# Side-chain swaps in a minibinder against a DUF4268 protein

The target was a DUF4268 domain-containing protein from Bacteroidia.

Target sequence: MFSKEEAKALRLEFWQKLANRTRRLPGQKGRKKVWIADKTGIKGLDLRFDVGREKIIVALEINIKDEEKRLTLYEKLEAAKSLFENQFGEPMIWDWAYTKDNGREVCRVYVERPGDIYIKETWPEIHRFMIDRMMRLEKAFLDIKDYLKYNPQV

Starting binder sequence: SSEDQRFLEESIEEAKKAEDADEAIDVLREVRERLGNRAAYIAVRRLVEVLDPKKDADVLEQIAAFLIAGGANSTEEGRKAYQAAEKKMSQ

This is the structural model for those sequences.
Amino acid sequence: MFSKEEAKALRLEFWQKLANRTRRLPGQKGRKKVWIADKTGIKGLDLRFDVGREKIIVALEINIKDEEKRLTLYEKLEAAKSLFENQFGEPMIWDWAYTKDNGREVCRVYVERPGDIYIKETWPEIHRFMIDRMMRLEKAFLDIKDYLKYNPQV
Amino acid sequence: SSEDQRFLEESIEEAKKAEDADEAIDVLREVRERLGNRAAYIAVRRLVEVLDPKKDADVLEQIAAFLIAGGANSTEEGRKAYQAAEKKMSQ
């Protein structure tokens, strides 16, 4: 069992090694990938990792506080489900009422695997999953980004 | 510009009022998107100044992760912002 200080250091090392492993990957403009810090260009819609002692999650998350607006965007995303999953390359979990650990409700379209970030020997395989699935997720999102931003005058 | 400075100051105040770490980080991401890395580092340092190392430990850790992911170690300004967060966390 780790002290609070040791656990914090381990979590930060986890993210640093992920960043190092992505350093050479081509970005959209030839820049290195910076997923944890990047915006999608759509307010309230994020590409997100969620990790801990049990699961590793790679998600497209809608976190708009207004429930009606949040669900409206979710429904629009869900209408493109077949195209989105085809581009992603495997079935995903579609959850309109995902409750985060802090009690907030969001919508998530995600994949997950078992994993514990405090087991360092598993980090290479965890990071490979995270990188692979986020690259797929970003590609699938970019294919429908303009569709999601389209707002016919109503 | 004065519009940019107003947005930055308003964003810093919004981040201070954030209900959780996710909200605080979302504000910092918006600052970086609109005003660039340097403004985000300024916002980080301003936010860190008022955080409590015990009460706000989660926010501080997520700020450190935000900076790491953004490549903070590649510039002097980024390293200073990271050092500020790290120093606060060690108090």

Every binding outcome below was computed from predicted structures, and nothing was measured.

## Acidic side chains on binder helices 2 and 4

The E23Y mutant showed greatly reduced predicted binding compared with the starting design, which remained the incumbent, or best design so far. In that design, E23 on binder helix 2 formed salt bridges with target K65 and R104. Tyrosine replaced the carboxylate with a bulky neutral ring, and the mutant could not be placed on the target with confidence. Loss of the charge pairing was a plausible cause, although poor fit of the ring could also have contributed.

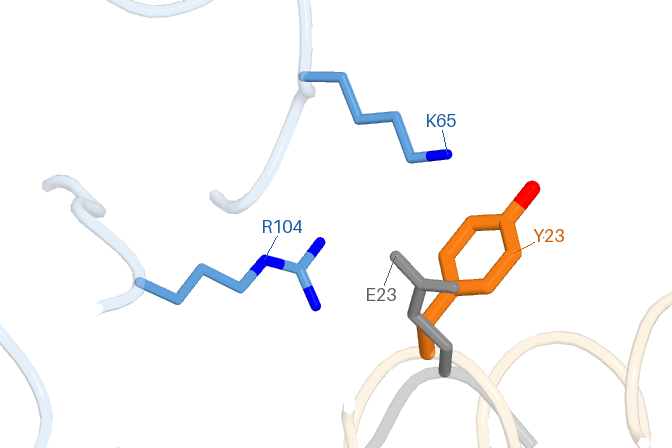
Binder swap E23Y with target K65 and R104, showing the old side chain in gray, the new one in orange and target residues in blue. These views use one predicted model apiece and draw its polar contacts as dashes; the text goes by what most predictions agree on, which may be fewer bonds.

When E61Q was set against the incumbent, the predicted advantage went to the incumbent by a wide margin. Binder E61, on helix 4, had rested against target R11 and formed a salt bridge with it, whereas the mutant gave no reliable bound structure. Glutamine has nearly the size and shape of glutamate but is neutral, which suggested that the negative charge was what mattered here.

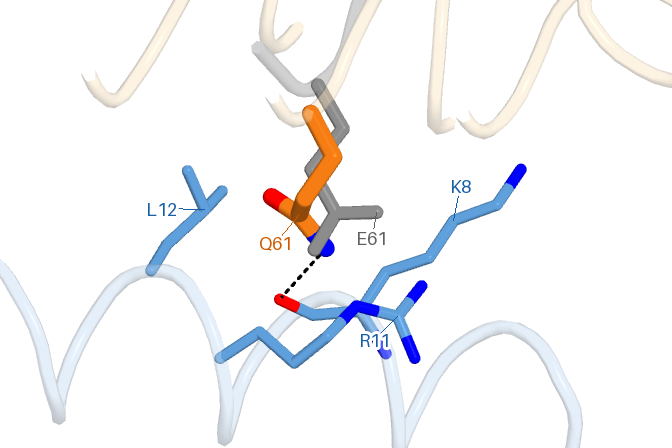
Binder swap E61Q with target K8, R11 and L12.

After E23I, the computed affinity for the target was far lower than the incumbent's. Isoleucine is branched and nonpolar, so it offered no substitute for the glutamate's salt bridges to target K65 and R104, and the binding mode was again uncertain. Because a side chain much smaller than tyrosine also fared badly, bulk alone seemed an unlikely explanation at this position.

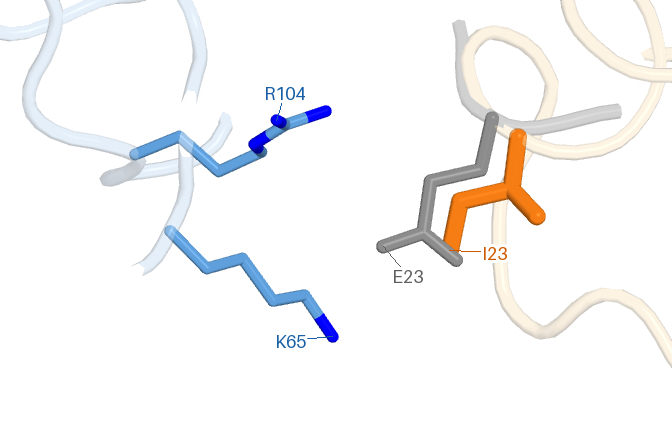
Binder swap E23I with target K65 and R104.

Carrying E23W, the design was expected to be a much weaker binder than the incumbent. The large indole took the place of the acid that had paired with target K65 and R104, and no dependable model of the complex emerged. Tyrosine, isoleucine and tryptophan differ in shape but are all uncharged and largely hydrophobic. The simplest inference from all three was that this basic patch of the target favored an acidic partner.

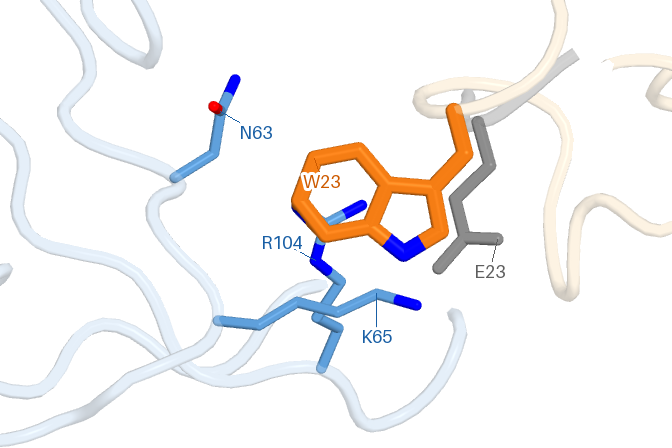
Binder swap E23W with target N63, K65 and R104.

The D26K mutant was predicted to associate with the target less readily than the incumbent. Binder D26, on helix 2, had occupied a site of mixed charge, forming a salt bridge with target R48 while lying near the acidic target D46. A lysine could in principle pair with D46, but it would also face the positive charge of R48. That trade may have been unfavorable, although the mutant's placement was too uncertain to show where the lysine went.

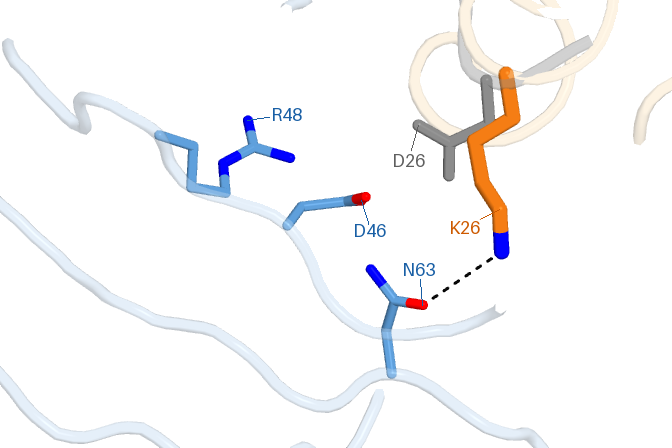
Binder swap D26K with target D46, R48 and N63.

Modelled affinity after D22E stood about level with that of the incumbent. On binder helix 2, D22 had formed salt bridges with target R48 and K100. The longer glutamate kept K100, exchanged R48 for target R104 and came near the like charge of the target's own E61. Elsewhere, binder D20 lost its hydrogen bond to target N102, and binder A65 lost contact with target W15. The cluster of basic residues apparently accommodated either acid, but with no net gain the starting design was retained.

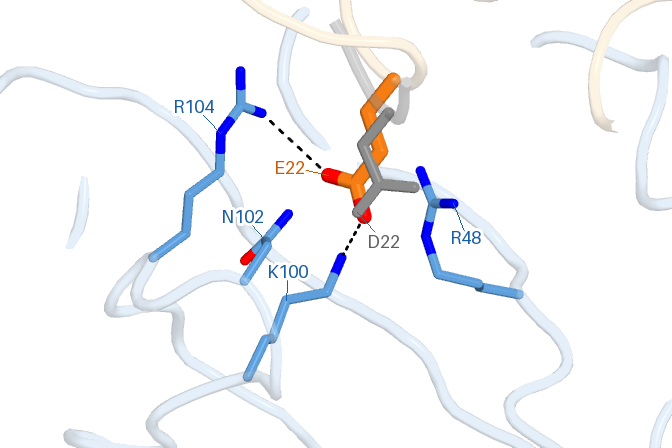
Binder swap D22E with target R48, K100, N102 and R104.

## The end of binder helix 4 and the adjoining loop

The G71D mutant showed greatly improved predicted binding and became the incumbent. Binder G71, in the loop after helix 4, had made no consistent contact with the target. The aspartate lay against target R23 and formed a salt bridge with it. The gain probably came from extending the interface to this arginine, although the swap did not separate the value of the charge from that of the packing.

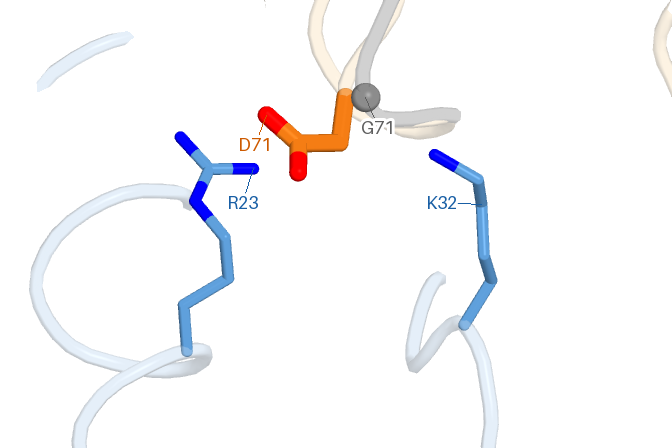
Binder swap G71D with target R23 and K32.

In the comparison of G70L with the incumbent, a large predicted advantage went to the mutant, and the swap was carried forward alongside G71D. Binder G70, at the end of helix 4, had only grazed target K32. The leucine settled against target A37, and binder R32 also gained packing against that alanine. Better burial of this small nonpolar residue on a target loop was a likely reason. Leucine also favors a helical backbone far more than glycine does, so it may have steadied the end of the helix.

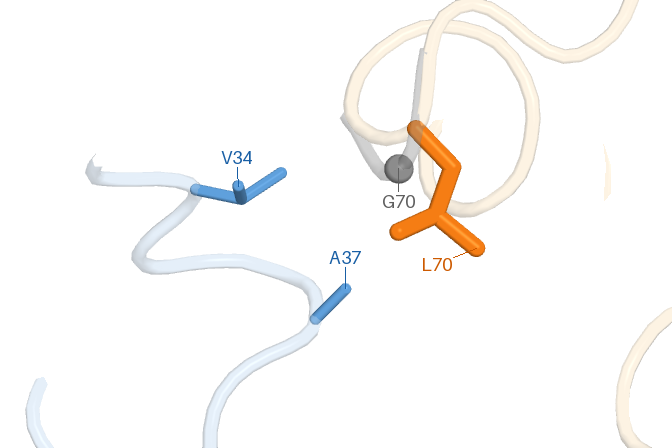
Binder swap G70L with target V34 and A37.

## Charged positions facing target K39 and K65

After E30D, the predicted affinity was about the same as the incumbent's, and the swap was not kept. E30, on binder helix 2, had made only marginal contact with target K39, whereas the shorter aspartate formed a salt bridge with it. Exposed ion pairs compete with water and often add little net energy, which may explain why the new contact made no clear difference.

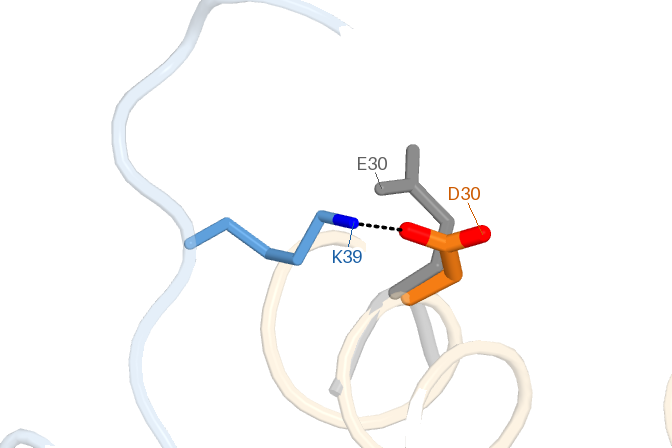
Binder swap E30D with target K39.

Carrying E19K, the design was expected to bind much as the incumbent did, so E19 stayed. This binder loop residue had paired with target R104 in the starting design and with target K65 in the incumbent. The lysine made no lasting contact with the target. Tolerance of a full charge reversal implied that the salt bridge was dispensable, perhaps because a side chain on this loop could turn toward solvent. Binder E23 had faced the same basic residues yet had been far more sensitive to replacement.

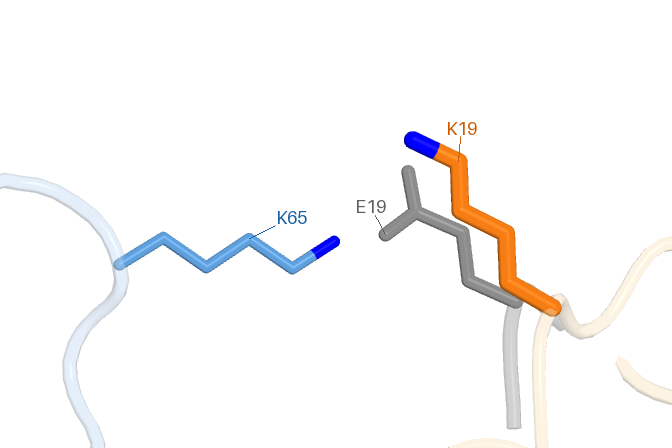
Binder swap E19K with target K65.

## Target W15 and the loop from I36 to K39

The A65I mutant was predicted to associate more readily than the incumbent and replaced it, adding A65I to G70L and G71D. On binder helix 4, A65 had touched target W15. Isoleucine preserved that contact and also reached target I36, so it probably filled nonpolar space between the target's helix and loop that a methyl group could not span. Binder R29 also came near the like charge of target K39, but any resulting penalty did not cancel the gain.

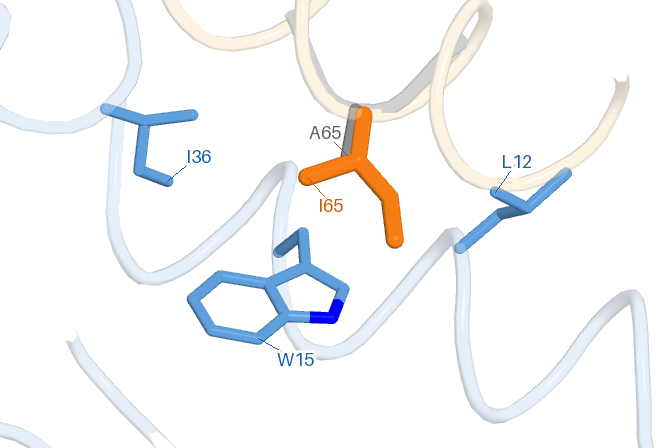
Binder swap A65I with target L12, W15 and I36.

Computed affinity after R32K stood roughly level with that of the new incumbent, which was retained. R32, on binder helix 2, had packed against target A37, donated a hydrogen bond to its backbone and formed a salt bridge with target D38. Lysine reproduced all of these interactions, although binder I68 lost contact with target W15. A long, positively charged side chain appeared sufficient here, with no particular need for arginine's guanidinium group.

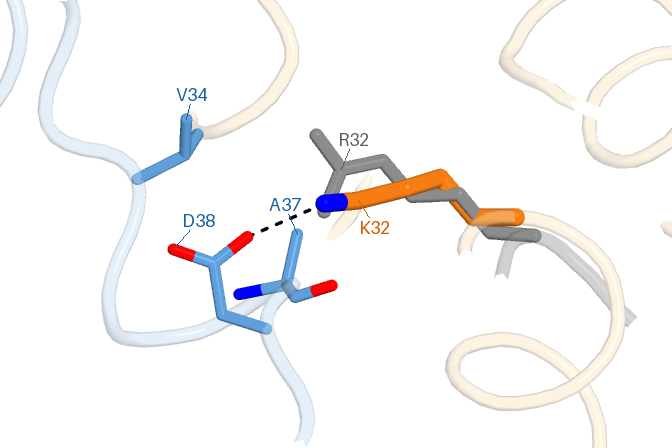
Binder swap R32K with target V34, A37 and D38.

The E30D mutant, made again in the design that now contained A65I, showed essentially unchanged predicted binding and was set aside. In this incumbent, binder E30 already formed a salt bridge with target K39, and aspartate simply maintained it. The flexible lysine presumably could reach an acid of either length.

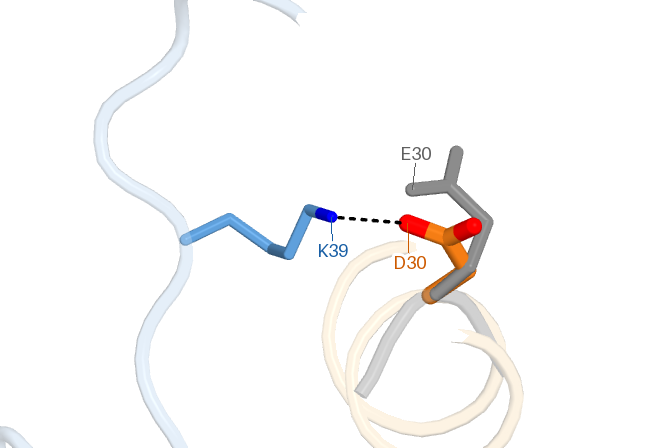
Binder swap E30D shown beside target K39.

## Around target R23, K39 and Q16

The comparison of D71Y with the incumbent ended in a near tie in predicted binding, and D71 was kept. The binder's aspartate had both packed against target R23 and paired with its charge. Tyrosine gave up the salt bridge but still lay against R23, and it added contact with target A19 and a hydrogen bond to target N20. These interactions plausibly made up for the lost ion pair. The earlier gain over glycine therefore seemed to reflect engagement of this target helix, which did not strictly require an acid.

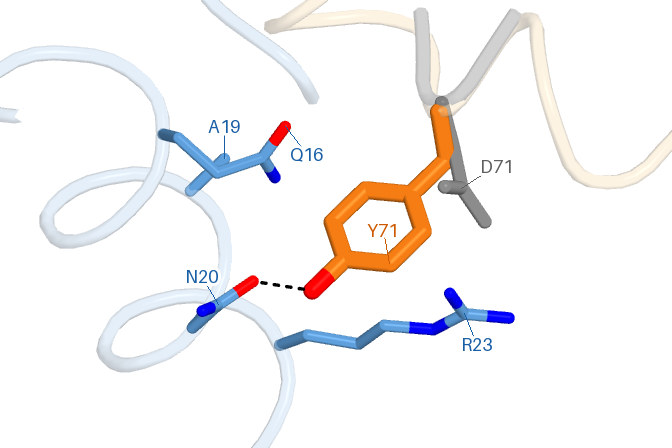
Binder swap D71Y with target Q16, A19, N20 and R23.

After E33K, the modelled affinity was much the same, and the incumbent stood. At this position on binder helix 2, glutamate and lysine each rested against target K39 without forming a salt bridge. The indifference to charge suggested that the contact relied on the methylene groups common to both side chains, or that it contributed little.

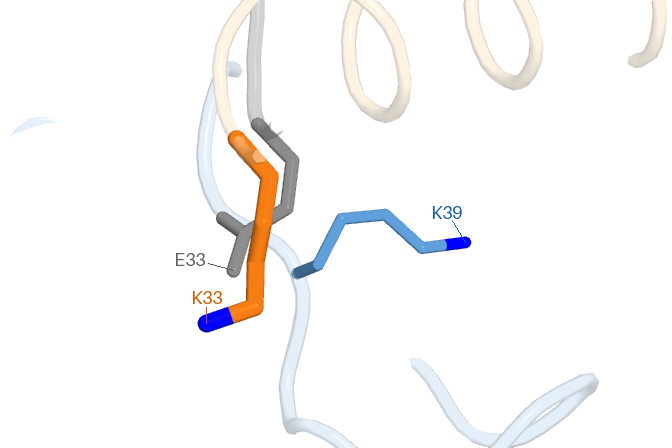
Binder swap E33K with target K39.

Carrying I68M, the design was predicted to be about as strong a binder as the incumbent, and the swap was not adopted. I68, on binder helix 4, had packed against target L12, W15 and Q16. Methionine covered the same residues, and a backbone hydrogen bond to target R23 appeared. Elsewhere, binder R29 was no longer close to the charge of target K39, while binder A64 lost contact with target L12. These small changes may have offset one another on a surface that accepted either a branched or a flexible nonpolar side chain.

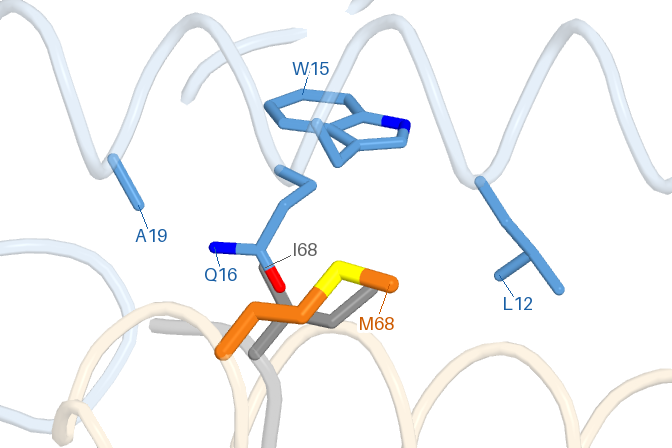
Binder swap I68M with target L12, W15, Q16 and A19.

## The interface as a whole

The best design overall combined A65I, G70L and G71D. It was predicted to bind far better than the starting design, and its interface was modelled with confidence.

Final binder sequence: SSEDQRFLEESIEEAKKAEDADEAIDVLREVRERLGNRAAYIAVRRLVEVLDPKKDADVLEQIAIFLIALDANSTEEGRKAYQAAEKKMSQ

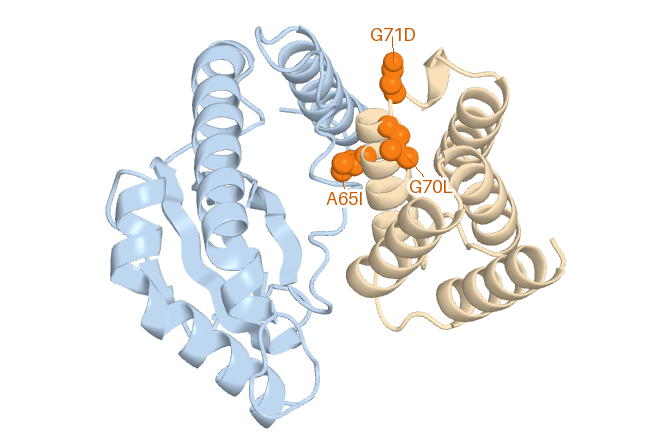
The whole final complex, with the target in pale blue, the binder in pale orange and the side chains changed by A65I, G70L and G71D as orange spheres.

Against this target, the predictions favored acidic side chains opposite its basic residues. The most sensitive binder positions tested were E23, facing target K65, and E61, facing target R11. Aspartate was preferred to lysine at binder position 26, where it paired with target K39 in the final model, and either acid served at position 22 near target K100. The swaps to avoid were hydrophobic or aromatic residues at 23, a neutral amide at 61 and a charge reversal at 26.

On and just beyond binder helix 4, the predictions favored side chains large enough to reach the target: isoleucine at 65 against target W15 and I36, leucine at 70 against target A37, and aspartate or tyrosine at 71 against target R23. Alanine at 65 and glycine at 70 or 71 left these surfaces underused. Isoleucine and methionine served about equally at binder position 68, as did arginine and lysine at 32 beside target A37 and D38. Changing the length of the acid at binder position 30, or reversing the charge at 19 or 33, offered no clear predicted benefit.